Client: Our target is a bacterial DUF1667 domain-containing protein: MQLVCIVCPNGCRLDVTREGEGVKVEGARCKRGVKFAEEETIRPMRTVTSSVKTTVKGWRVVPVRTDGEIPKDKIFHLMSLLKDVTVTTPLPIGSVVAENVFGSGVNVVTTADMEEENE

The starting binder is a nanobody: EVQLVESGGGLVRAGGSLRLSCAASLRSPNFVIISMGWFRQDPGKEREFVAAIGLGSGATSYPDSVKGRFTISKDNARNAVYLQMNNLKPEDTAVYYCAVSQQPLDSVESARYWGQGTQVTVSS

Backbone model:
Amino acid sequence: MQLVCIVCPNGCRLDVTREGEGVKVEGARCKRGVKFAEEETIRPMRTVTSSVKTTVKGWRVVPVRTDGEIPKDKIFHLMSLLKDVTVTTPLPIGSVVAENVFGSGVNVVTTADMEEENE
Amino acid sequence: EVQLVESGGGLVRAGGSLRLSCAASLRSPNFVIISMGWFRQDPGKEREFVAAIGLGSGATSYPDSVKGRFTISKDNARNAVYLQMNNLKPEDTAVYYCAVSQQPLDSVESARYWGQGTQVTVSS
């Protein structure tokens, strides 16, 4: 697994390999780069952007994002959950379409204002 | 801001069948329902999850206690869900509540709005 370290401006290229419960990190110039690689490999967290279906005239889909980070290994489950979402009325930007995903306190919110485009 | 109206409860002999209905009325256009389902409760006990269905995917979920006997279905045009209960047993006696959520419905905490409940009584 290859990563680019984001802890400092150097942008070190890291080679990360799993060994048992830990990781082997090569290419790090400092301990902060090693810690970054461990956290990304073991528990990577992501903000997710996607779209959901609508029946609103003029909108086949509406763009959405998570309003926080979720574990990378939950992204597939998030996409499955979003299949249950159909927006049937114009929503203002930031409207919640899925709440508290996986008990995390993170919501999925719209990133476009459907009401302004209906003007 | 979602109103839920249950119907179809009643008294039935063990081995019999009932079909519960729940219709949702959306008063707020900004509330997006992801999942609908059913819970049940005996007096003095906590509400127990019975069935859920995802309104887009149609994916269903049941606890082992009712799997194979109960079937949840949906009618999106009517904003309704139905619970077909077959081979009823006296331990199925309870008040049955409809629920809706903006997340997967699998616990009391995941439900956002509740119906008033309908009594199901199964006699020996």

Where do they meet?

Consultant: The target site includes helical Leu81 and Asp84, strand residues Val85 and Val97 to Glu99, and loop residues Thr89, Leu91 and Val96. The binder's CDR1 rests on mostly hydrophobic side chains, CDR2 hydrogen-bonds to Asp84, and CDR3 reaches Leu81, Val96 and Glu99. Numbering is sequential along each chain, not an antibody scheme. Every structure and effect here is computed, not measured.

Client: Each variant builds on the running best. Should S57T with S107T bind worse than the starting design?

Consultant: No, it is predicted to bind better, and becomes the running best. In CDR2, Thr57 keeps serine's hydrogen bonds to target Asp84 and adds packing against Lys83 and Asp84, plausibly through its extra methyl group. Binder position 107 in CDR3 makes no lasting contact either way. That points to Thr57, though the swaps aren't separated.

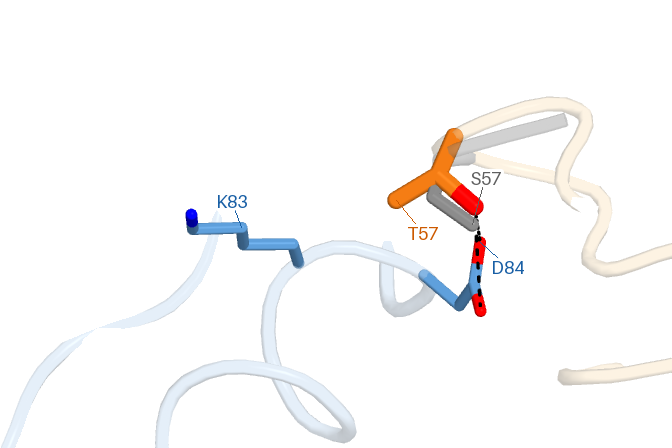
S57T beside target Lys83 and Asp84, with the old side chain gray, the new one orange and target residues blue. Only one of the repeated predictions is pictured each time, with dashes for its possible hydrogen bonds; the discussion ignores those that don't recur across predictions.

Client: Is R112G neutral for binding?

Consultant: No, it is predicted to be very detrimental. Arg112 in CDR3 forms a salt bridge with target Glu99. Glycine has no side chain to offer, and the variant has no reliable pose, suggesting that this charge pair anchors the loop.

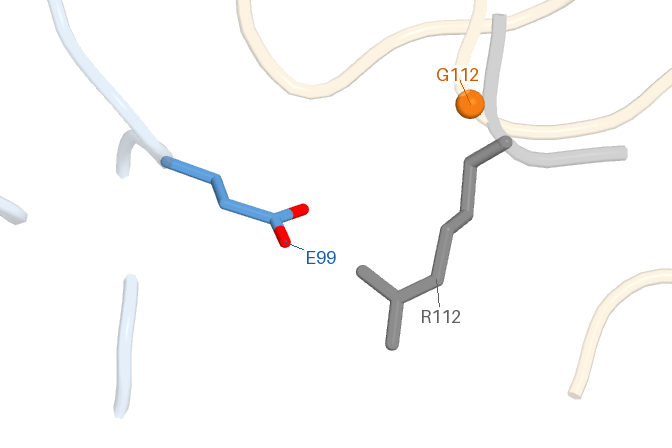
R112G with target Glu99.

Client: Consider L55M with P104K. Does it raise, lower or preserve binding?

Consultant: It raises predicted binding, and both swaps stay. CDR2 position 55 only grazes target Asp84, before and after. In CDR3, Pro104 lies against target Leu81, which lysine scarcely reaches. The binder also loses Pro29's backbone hydrogen bond to target Thr89 and Gln103's packing on target Glu99. The contacts don't explain the gain.

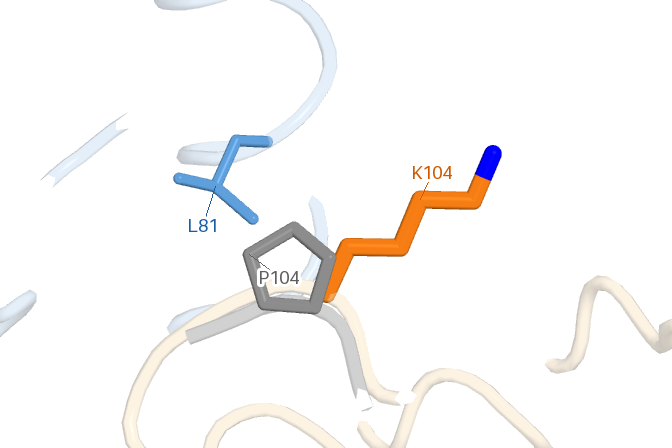
P104K with target Leu81.

Client: Should I34V with G56D bind worse than the running best?

Consultant: Yes, far worse in the prediction, with no dependable pose. Ile34 in CDR1 sits against target Leu81, Val85 and Ala98, and valine is a carbon smaller. Gly56 in CDR2 hydrogen-bonds through its backbone to target Asp84, so aspartate could bring both crowding and charge repulsion. Either swap might be responsible.

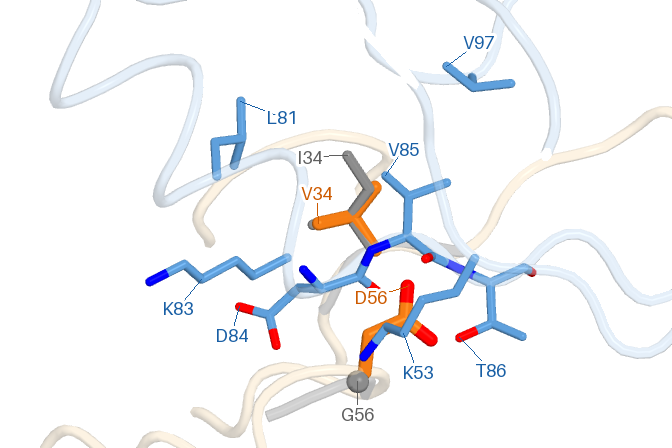
I34V and G56D overlaid on the earlier pose, near target Leu81, Asp84 and Val85.

Client: Is P29L with G56A a neutral change?

Consultant: No, predicted binding falls sharply and the placement becomes uncertain. Leucine replaces the rigid CDR1 proline lying against target Thr89, while alanine adds just a methyl at binder position 56. Both variants that replace Gly56 fare badly, hinting that its close approach to target Asp84 leaves little room.

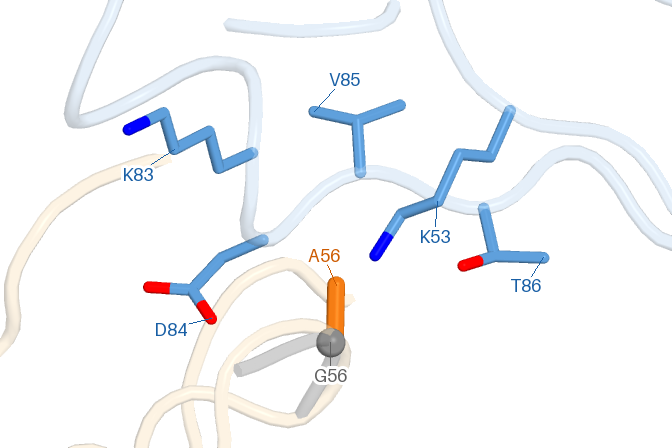
G56A overlaid on the earlier pose, near target Lys83, Asp84 and Val85.

Client: What does G58Y do to binding?

Consultant: It greatly lowers predicted binding, leaving no convincing pose. Gly58 in CDR2 only brushes target Asp84, so lost contacts don't account for it. The loop may need a backbone shape that glycine adopts more easily than tyrosine.

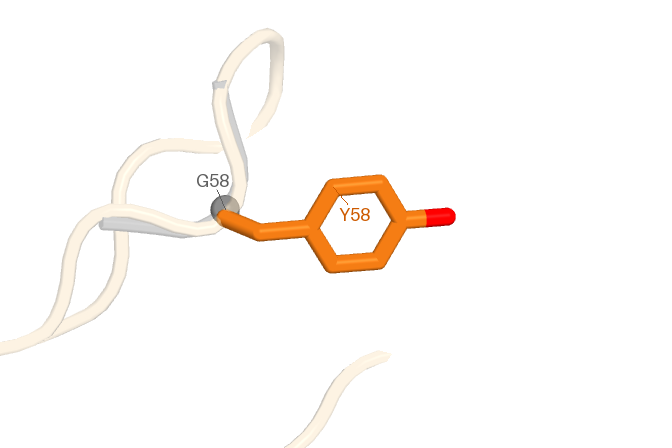
G58Y overlaid on the earlier pose, with no target residue near enough to draw.

Client: Would P29S bind worse than the running best?

Consultant: No, it should bind better by the prediction, so we keep it. Serine gives up proline's packing on target Thr89 and makes no persistent contact, while binder Gln102 gains packing on target Val96. Perhaps a small, less rigid residue in CDR1 lets the binder settle differently. The Thr89 contact appears dispensable.

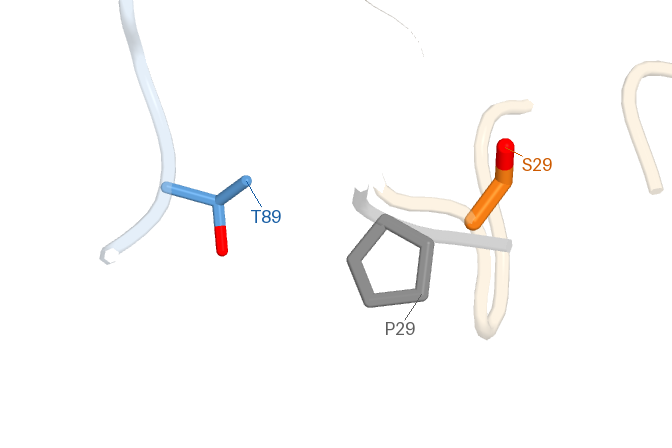
P29S with target Thr89.

Client: Is I34V with S101A neutral?

Consultant: No, it is predicted to be beneficial, and both swaps carry forward. Val34 trades isoleucine's contacts with target Leu81, Val85 and Ala98 for packing on Asp84. CDR3 position 101 has no stable target contact as serine or alanine. Neither swap can take sole credit, but valine is tolerated here, which shifts suspicion for the earlier loss toward G56D.

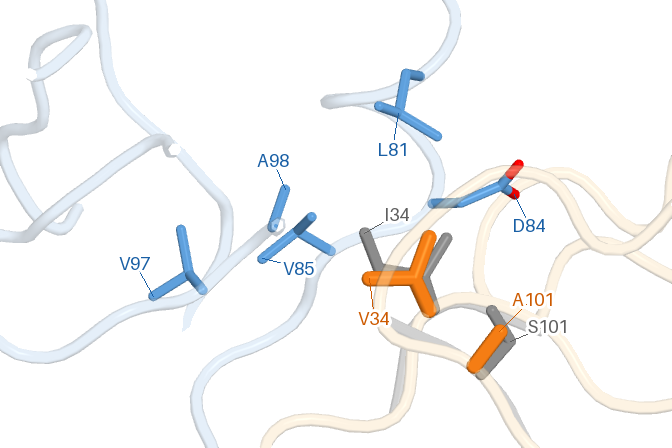
I34V and S101A with target Leu81, Asp84, Val85, Val97 and Ala98.

Client: Does G54A with G56S raise, lower or preserve binding?

Consultant: It lowers predicted binding steeply, and no pose is trustworthy. Both glycines are in CDR2, where Gly54 skims target Asp84 and Gly56 makes a backbone hydrogen bond to it. Even small side chains may disturb this turn, although the pair can't tell us which position matters more.

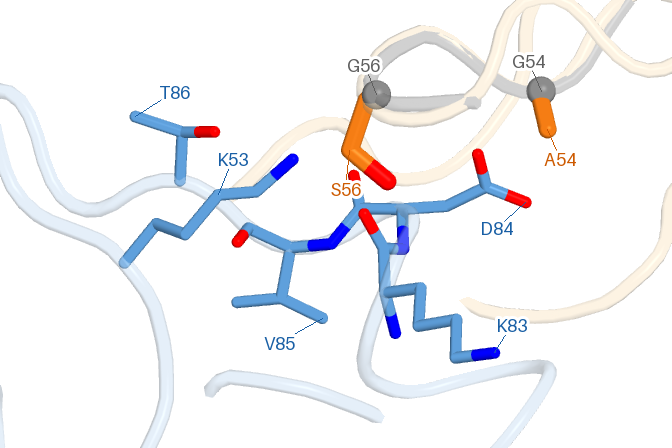
G56S and G54A overlaid on the earlier pose, near target Lys83, Asp84 and Val85.

Client: Should G54Q alone bind worse than the running best?

Consultant: Yes, it is expected to bind far worse, again without a reliable pose. This isolates binder position 54. Since glycine hardly contacts target Asp84, its value probably lies in the space it leaves or the loop shape it permits.

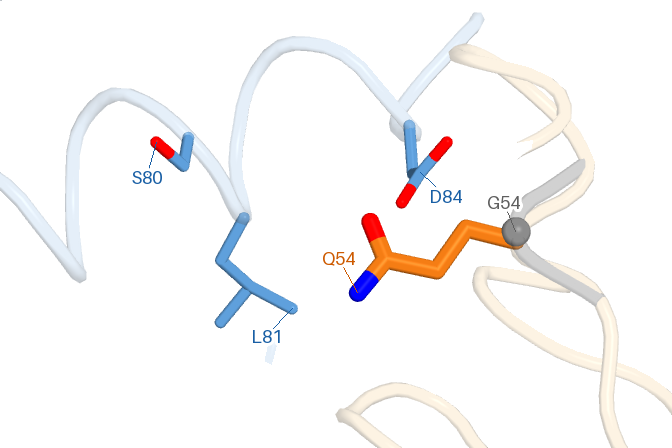
G54Q overlaid on the earlier pose, near target Ser80, Leu81 and Asp84.

Client: Is V34T with T57I a neutral change?

Consultant: No, the predicted loss is large, with the binder's position unresolved. Threonine puts a hydroxyl where Val34 packs against target Asp84. Isoleucine removes the Thr57 hydroxyl, and with it any side-chain hydrogen bond to that same aspartate. Losing that bond is a plausible cause, but added polarity at 34 could also contribute.

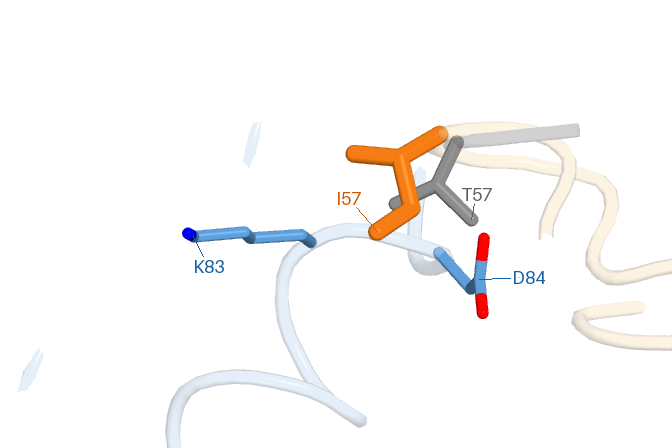
T57I overlaid on the earlier pose, near target Lys83 and Asp84.

Client: Consider Q102N. Which way does binding move?

Consultant: Down, in the prediction. Gln102 in CDR3 hydrogen-bonds to the backbone of target Val96 and lies along Val96 through Glu99. Asparagine keeps the backbone pairing and packing with Glu99, and adds a hydrogen bond to it, but loses the contacts with Val96, Val97 and Ala98. The same amide, one methylene shorter, apparently can't reach far enough.

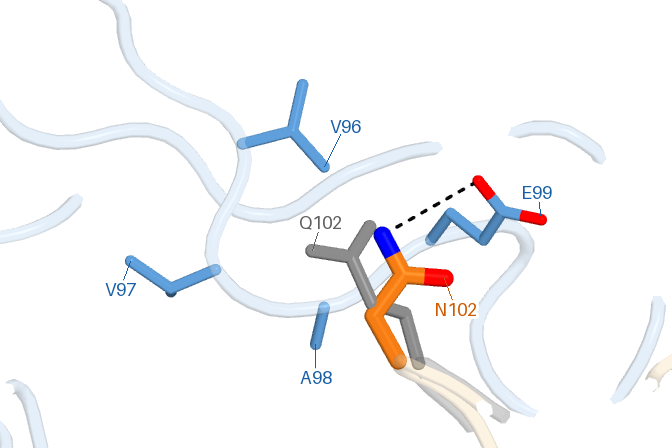
Q102N with target Val96, Val97, Ala98 and Glu99.

Client: Would N30M with G56T bind worse than the running best?

Consultant: Yes, predicted binding is much worse, and no clear pose emerges. Asn30 in CDR1 rests on target Leu91, a reasonable neighbor for methionine in principle. But branched threonine replaces Gly56, whose backbone bonds to target Asp84. Given the other Gly56 variants, I suspect that swap, leaving methionine's own effect unknown.

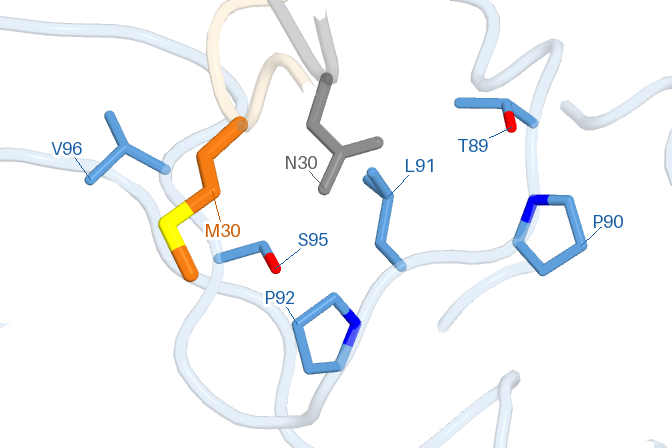
N30M overlaid on the earlier pose, near target Thr89, Pro90, Leu91 and Pro92.

Client: Is V32M with M55T neutral?

Consultant: No, it is computed to be highly detrimental, with no dependable pose. Val32 in CDR1 nestles against target Val97, where methionine may be too long. Met55 has only a glancing contact with target Asp84, but threonine's branching could reshape CDR2. The two effects can't be separated.

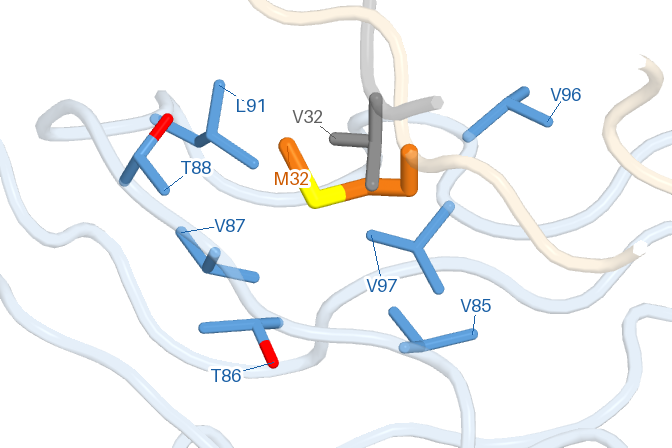
V32M overlaid on the earlier pose, near target Val85, Leu91 and Val97.

Client: Does V32L with G54T raise, lower or preserve binding?

Consultant: It lowers predicted binding severely, and the pose is uncertain. Leucine enlarges the binder side chain facing target Val97, while threonine adds bulk at Gly54, beside target Asp84. Replacing Gly54 with glutamine is damaging by itself, so this says little about leucine.

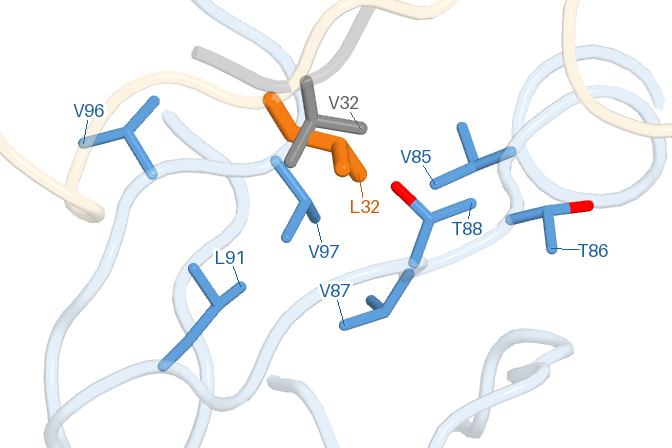
V32L overlaid on the earlier pose, near target Val85, Leu91 and Val97.

Client: Which design is best overall?

Consultant: The one carrying P29S, I34V, L55M, S57T, S101A, P104K and S107T. It is predicted to bind far better than the start, with a confidently modelled interface.

Its sequence is: EVQLVESGGGLVRAGGSLRLSCAASLRSSNFVIVSMGWFRQDPGKEREFVAAIGMGTGATSYPDSVKGRFTISKDNARNAVYLQMNNLKPEDTAVYYCAVAQQKLDTVESARYWGQGTQVTVSS

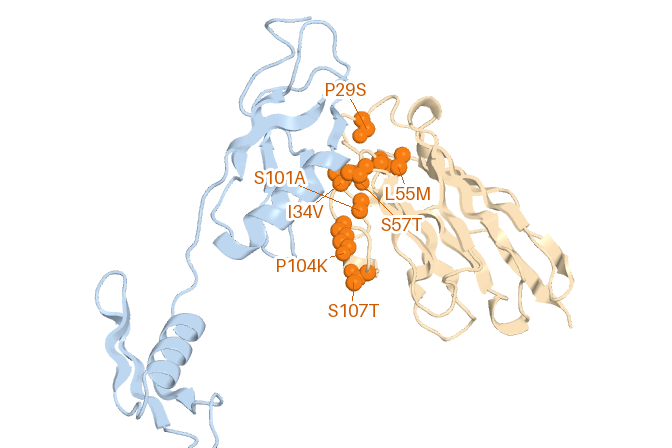
The final complex, with the target pale blue, the binder pale orange and the side chains that differ from the start as orange spheres.

Client: So what does this target want from a binder?

Consultant: The predictions favor two polar anchors. Target Asp84 takes hydrogen bonds from the binder's Gly56 backbone and from Thr57, whose small, hydroxyl-bearing side chain also packs on target Lys83. Target Glu99 takes a salt bridge from Arg112 and backbone pairing from Gln102, which is long enough to bond to target Val96 as well.

Around these, they favor compact packing: binder Val32 on target Val97, Val34 on Asp84, and Asn30 on Leu91. Binder position 29 does better as serine than proline, despite giving up a contact.

Avoid removing the positive charge at 112, shortening Gln102, or replacing the CDR2 glycines. Positions 54 and 58 each have a damaging single swap, while the case for Gly56 rests on consistently poor pairs. Be wary too of enlarging Val32, making 34 polar or dropping the hydroxyl at 57, though those cautions come only from paired swaps.